# Side chains and backbone at an SDR oxidoreductase interface

The target was an SDR family oxidoreductase from Alphaproteobacteria.

Target sequence: MTGAGSELTSLSDNRQKTGGGEMQGLLNGYRAVVVGGGRGIGHTVAQRLSEHGAKGLMCDLPDVIDHASQLSAFEKAEIDVSSEESIAAAFDRAKREFGTLDIVVANAGIVPPWRRTEDVDLDEWDRVFSINVRGVVATLKYAVPLMKMRGGTIVVTASINGITGAPLQSAYTSSKHAVLGLVRCAALELGQHDIRVNAVGPGPVLTDALRERIRFRSTEGGPTEEEAEKLLAGQTPLGRIATEDDVADGVLFLASKLSAAITGHLLPIDAGYGIN

Starting minibinder: GRSRREEFEDAGGELAALNALADMMSRNAARALRAGDFDRARALVLFLRWLFEDDDEAELYDEFIDQLDIYVAQPSPEVRARYEELMERIAAAS

Folding the sequences together gives this model.
Amino acid sequence: MTGAGSELTSLSDNRQKTGGGEMQGLLNGYRAVVVGGGRGIGHTVAQRLSEHGAKGLMCDLPDVIDHASQLSAFEKAEIDVSSEESIAAAFDRAKREFGTLDIVVANAGIVPPWRRTEDVDLDEWDRVFSINVRGVVATLKYAVPLMKMRGGTIVVTASINGITGAPLQSAYTSSKHAVLGLVRCAALELGQHDIRVNAVGPGPVLTDALRERIRFRSTEGGPTEEEAEKLLAGQTPLGRIATEDDVADGVLFLASKLSAAITGHLLPIDAGYGIN
Amino acid sequence: GRSRREEFEDAGGELAALNALADMMSRNAARALRAGDFDRARALVLFLRWLFEDDDEAELYDEFIDQLDIYVAQPSPEVRARYEELMERIAAAS
């Protein structure tokens, strides 16, 4: 009976030293690929997953990933989701390095210029769908074979525009609605393999880039950052705009066992804006 | 510079965040206007104008603000009809 005391003390010490306690090890031993992980929301996602024990690849376009901040738990990899061959190569690398995957985050996407319905540029429309829809389809095509052995979770970055509309944004909005169709179909098929498939739906997000834009405008006579934050706070039920960290926490939740009974759904991360 | 309407690549979700913000601000400005909260409607439209200064539609925002200021100073049905029309265009354009 006395030998157990030493082992229990060591386990207790680890929990006490990790900060945040019981939540820090949620993804211990998990291997992840974050597609679109080189900056912004995607990089914040990779960082949050690593803070909870995941290791893996953060993938983005060559110029983006070259400039990405380094994470010790995530290696940098190139991916162009407009290229099936590039996607296949990234997941072939993941297979060589890890054998299997537990988490795949599909965050890559593009946003076209705003167009009235009668002014839609159909080449631009096709480009949006090739990235935002086909790119996600292809990502799942190559990810799933690496996930069937152990199960896992797929999280797709959609938008509140996947369940609502916005004027002048029909290509983007249609592409995000289409992604939710894919999420539902994949969830139904892959449940037998213990693979859950969900989406996060960001609304307005106070990204670092948006903060910098506001700060720059303030030097040119626009509202100060404090005035802008106060105005923005008044626009949502929670009295603030969601941040990149809020989106990353939503992805963490969907990637972890805390959401074990959740599949085929969109999790809005919009501080309540979308229910108005 | 580059306007939000001309950007095509959205590394990290920046443009999606700007578009969602613009949509929220436009809808809330329209709601404030219908509620008679002219100070709030004005502040939201002015924020949109400053956030998207390079937008080809900056004149739309400026005309709305001018008409709203005229109405607040001297209400008339003609000015109300005008700023309501402009607010609908702002909401559709944003």

Every structure and binding outcome here was computed, and nothing was measured.

## The helices and the opening loop

Carrying D23M and A93L, the first design formed a weaker predicted interaction than the starting binder, our running best. D23, on the binder's first helix, had hydrogen-bonded to the target's Y273, while A93, on its fourth helix, only brushed the target's W114 and L168. The variant could not be placed reliably. Methionine is a poor substitute for a hydrogen-bonding carboxylate, though either swap could have been responsible.

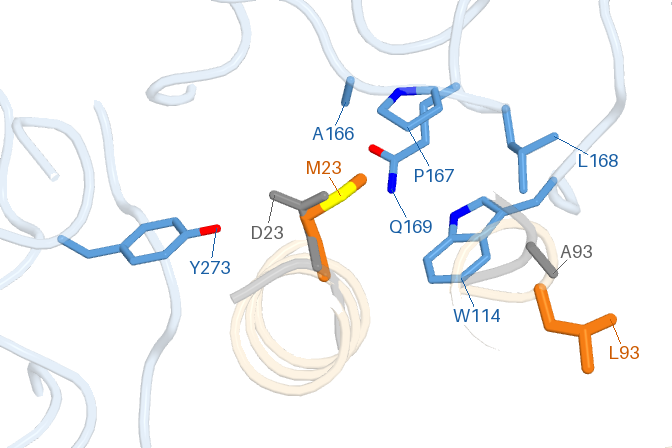
D23M and A93L with target W114, A166, P167, L168, Q169 and Y273, showing old side chains in gray, new ones in orange and target residues in blue. Only one of the repeated predictions is pictured each time, with dashes for its possible hydrogen bonds; the text goes by what most predictions agree on, which may be fewer bonds.

Carrying E14D and A92P, the next design was predicted to bind much like the running best, so neither swap stayed. Shortening the binder's first-helix E14 loosened its packing against the target's A209, while proline at fourth-helix position 92 settled against the target's P167 and L168, which alanine had only grazed. The binder's N28 also lost its bond to the backbone of target Q235. Perhaps gains and losses cancelled.

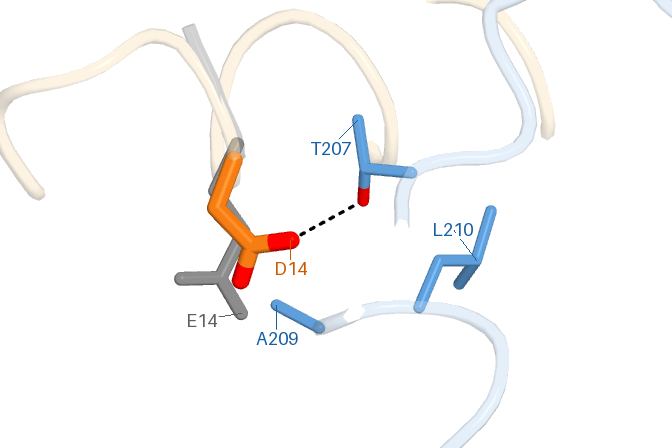
E14D beside the target's T207, A209 and L210.

Versus the running best, the E6R, G12K and L44F variant was predicted to be a far weaker binder. In the binder's opening loop, E6 had skimmed target P113, and G12 had shared a backbone hydrogen bond with target I41. L44, on the second helix, had rested on target L231 and Q235. No dependable pose emerged. Lysine might have disturbed a turn that needed glycine, or phenylalanine might have crowded its neighbours, but we cannot separate the swaps.

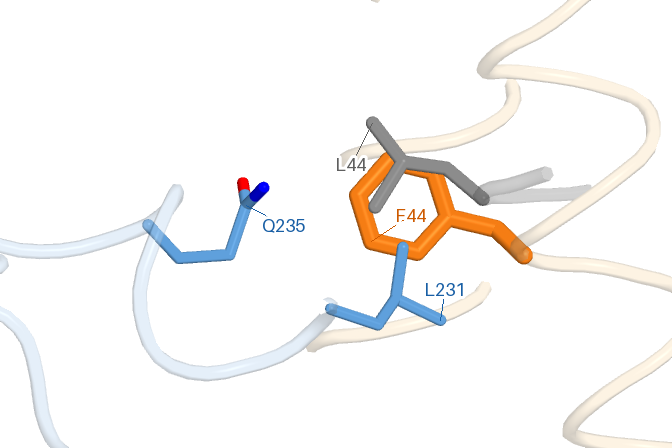
L44F with the target's L231 and Q235.

For the L21V and A92L variant, predicted affinity went up, making it the running best. On the binder's first helix, the smaller valine kept contact with target L210 and exchanged target L232 for P204. Leucine at 92 packed against the target's P167 and L168. Both swaps plausibly improved the nonpolar fit, but remember that proline at 92 had reached the same partners with no overall gain, so that contact was no guarantee.

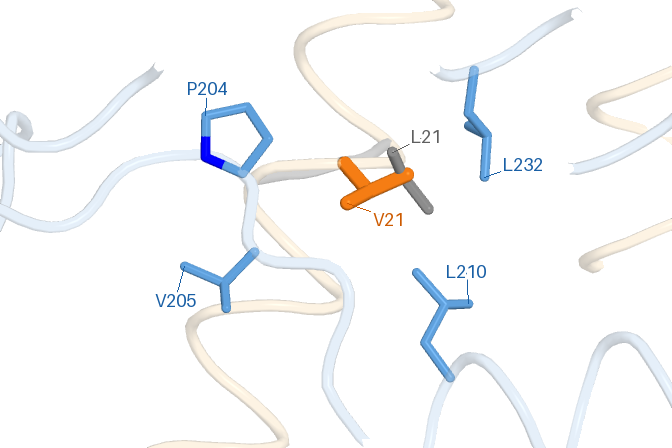
L21V among the target's P204, V205, L210 and L232.

## Around the opening loop and first helix

With D10L and A17V added, the binder was expected to bind less avidly than the running best. Valine on the first helix added contact with target T207. In the loop, however, D10 had lain against target I110 and V111, whereas leucine merely grazed target R39 and G109. The backbone bond from binder G12 to target I41 also vanished, suggesting that a displaced loop cost more than the new packing repaid.

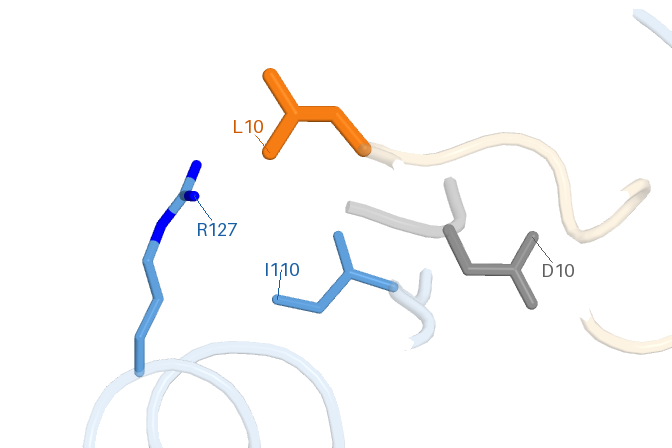
D10L near the target's I110 and R127, with the old binder overlaid on the new pose.

With E9I and D54N, the modelled binder held the target about as firmly, and the running best stood. Isoleucine at loop position 9 turned a glancing contact with target L61 into packing, while the binder's M24 lost touch with target I241. Position 54, in the loop after the second helix, had no lasting partner as either residue. The added hydrophobic contact brought no evident net benefit.

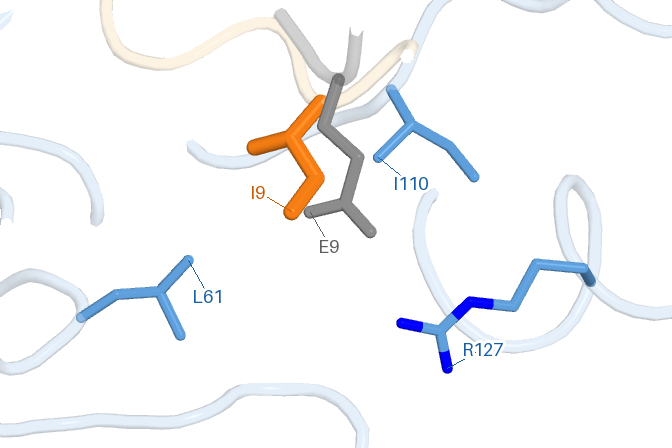
E9I with the target's L61, I110 and R127.

Carrying E9A and L46E, the binder formed a stronger predicted interaction than the running best, and both swaps were kept. Where E9 had made only light contacts, A9 bonded backbone to backbone with target V111. The binder's A11 did likewise with target G109, and its D10 formed a salt bridge with target R39, although its G12 let go of target I41.

A small side chain may have let the loop lie close enough for main chains to pair. Position 46, on the second helix, had no consistent target contact before or after, but an indirect contribution remained possible.

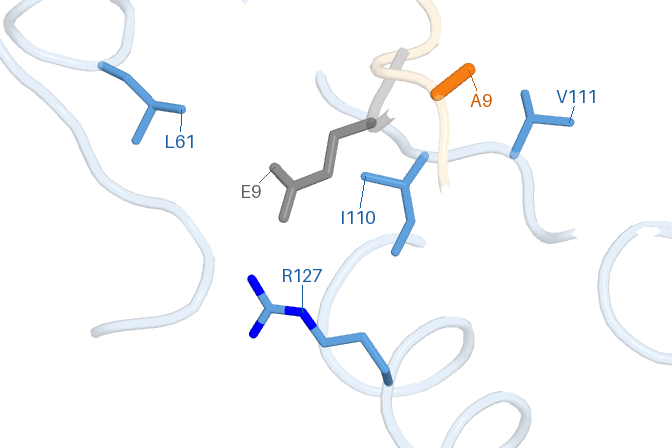
E9A with the target's L61, I110, V111 and R127.

Carrying A17M and A91Y, the design was probably a weaker binder than this new running best, according to the prediction. Both alanines had made only faint contact. Methionine now reached the target's I41, P202, V205 and T207, and tyrosine, on the fourth helix, leaned on the target's W114 and P167. Yet the backbone bonds from binder A9 and A11 disappeared. The extra bulk may have bought local packing at the loop's expense.

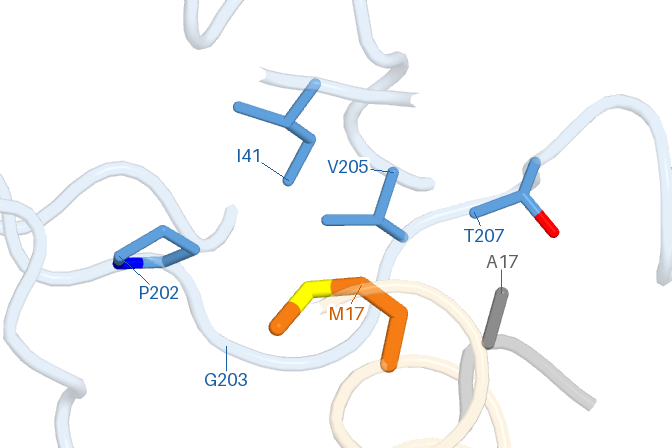
A17M among the target's I41, P202, G203, V205 and T207.

Versus the running best, the E6V and L18N variant was the weaker predicted binder. Loop position 6 lost its slight contact with target P113. On the first helix, L18 had packed against target L210, and asparagine instead hydrogen-bonded to target T207. The backbone bond between binder A9 and target V111 was lost again. The new polar contact apparently could not cover those losses.

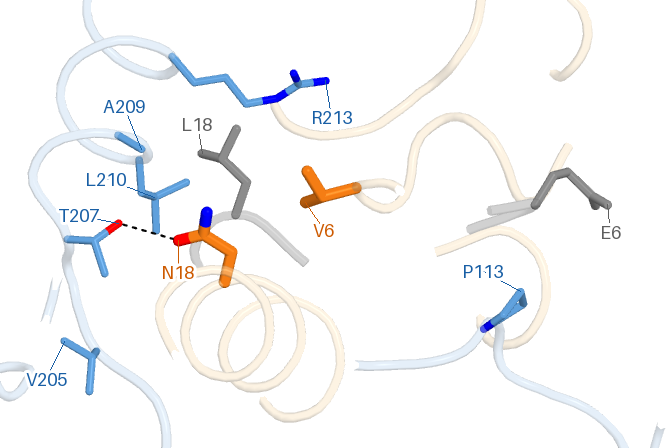
L18N and E6V with the target's P113, V205, T207, A209, L210 and R213.

## Across the helical face and its flanking loops

For the E7D, E53A and A91L variant, predicted affinity rose, and it became the running best. The swapped residues explained little, since each touched the target only lightly before and after: position 7 near target V111 and P113, 53 near target R217, and 91 near target W114 and L168. The gains lay elsewhere. Binder L18 packed against target R213, binder D23 hydrogen-bonded to target W114, and the backbone of binder L51 bonded to target R217. A subtle reseating seemed plausible, with no single swap earning the credit.

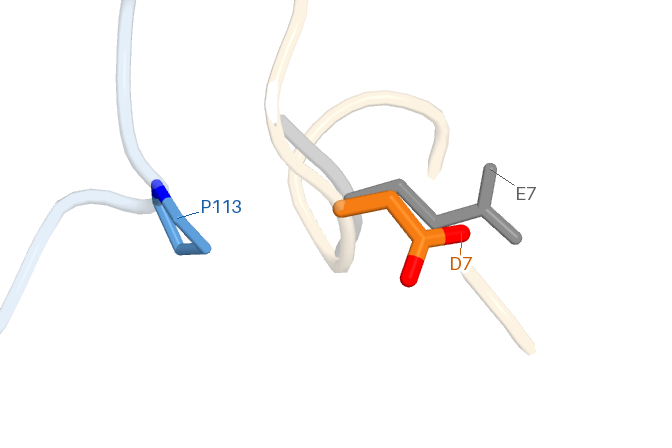
E7D beside the target's P113.

With E6I, A17V and M24Q, the binder was expected to bind far less avidly than that running best. Its E6 and A17 had been marginal contacts, but M24, on the first helix, had nestled among the target's P204, Q235, I241 and Y273. Putting a polar amide into those largely nonpolar surroundings was a likely cost. With several swaps and no trustworthy pose, that remained an inference.

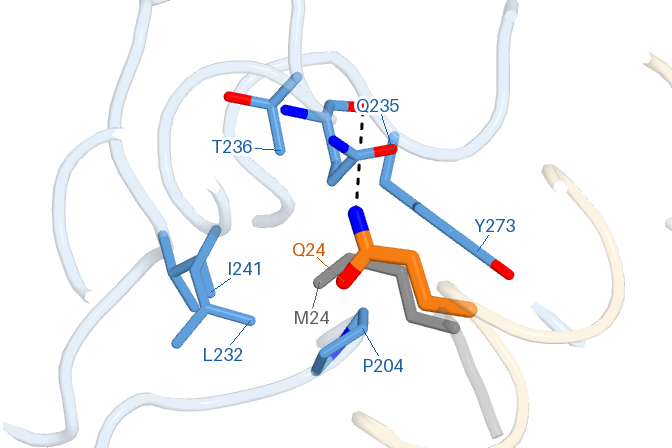
M24Q with the target's P204, L232, Q235, T236, I241 and Y273.

With R40N and A53V, the modelled binder held the target less firmly. R40, on the binder's second helix, had hydrogen-bonded to target Q235, which the shorter asparagine apparently could not reach. The backbone of loop residue V53 gained a bond to target R217, but binder L51 lost its own bond there, along with its packing against target L210.

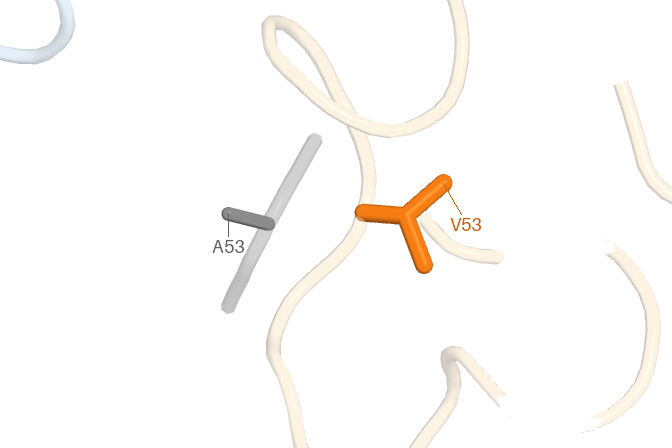
A53V, with the old binder overlaid on the new pose and no target residue near enough to draw.

Carrying R27H and F47W, the binder formed a weaker computed interaction than the running best. Histidine on the first helix still met target A166 and P167, but lacked arginine's contact with target Q169 and its bond to the P167 backbone. On the second helix, tryptophan kept target A228 and L231 while trading target L232 for P223 and E227. Arginine's reach, phenylalanine's smaller ring, or both may have suited these sites better.

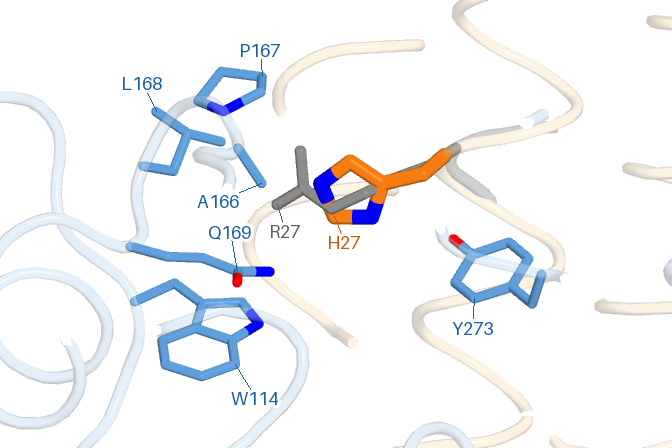
R27H with the target's W114, A166, P167, L168, Q169 and Y273.

Carrying A11V and L18H, the design was predicted to be about as good as the running best, which stayed in place. Valine preserved the loop's backbone bond to target G109 and added packing against target I110. Histidine lay against target L210, whereas leucine had met target R213. Unlike the earlier asparagine, it still offered a packing surface, which may explain the tolerance.

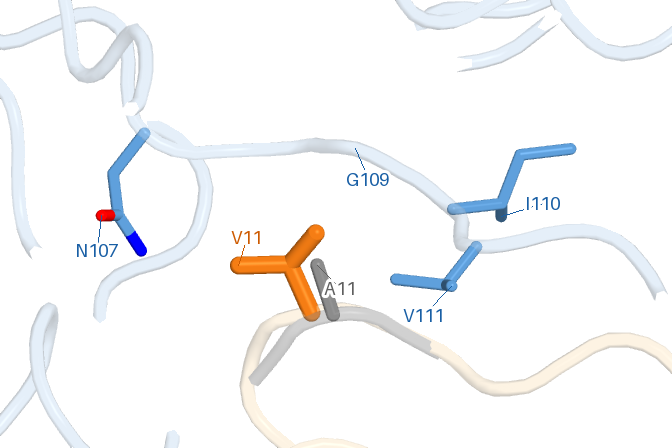
A11V with the target's N107, G109, I110 and V111.

## The whole interface

The best design overall carried E7D, E9A, L21V, L46E, E53A, A91L and A92L. It was predicted to bind far better than the start, with a confidently modelled interface.

Final sequence: GRSRREDFADAGGELAALNAVADMMSRNAARALRAGDFDRARALVEFLRWLFADDDEAELYDEFIDQLDIYVAQPSPEVRARYEELMERILLAS

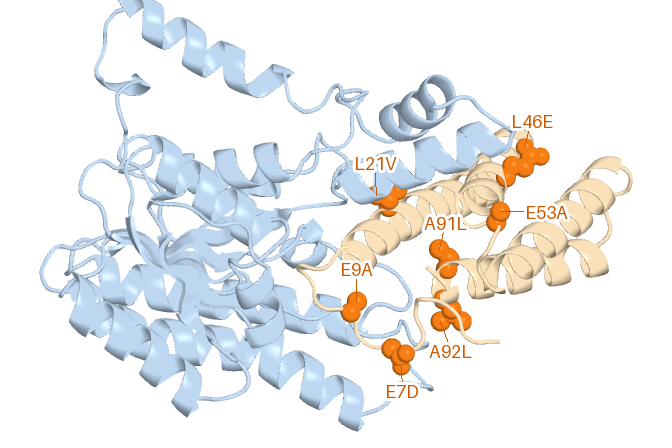
The final complex, with the target in pale blue, the binder in pale orange and side chains that differ from the start as orange spheres.

So what did this target want? The predictions favored an opening loop that paired its backbone with target G109 and V111. Alanine suited binder position 9, alanine or valine served at 11, and an acidic residue at 10 met target R39, while the binder's aromatic F8 packed alongside.

On the helices, they favored nonpolar packing: compact valine at binder position 21, methionine at 24 and 25, aromatic rings at 47 and 50, and leucine at 44, 51 and 92. Around these, the binder's D23, R27, N28 and R40 supplied hydrogen bonds. Some of these positions were never varied, and no swap was tested alone.

The predictions argued against designs that put polar amides at binder positions 18 or 24, shortened the arginines at 27 or 40, replaced the aspartates at 10 or 23 with hydrophobic residues, or enlarged position 17. Extra side-chain contact did not pay in designs that gave up the opening loop's backbone bonds without replacing them.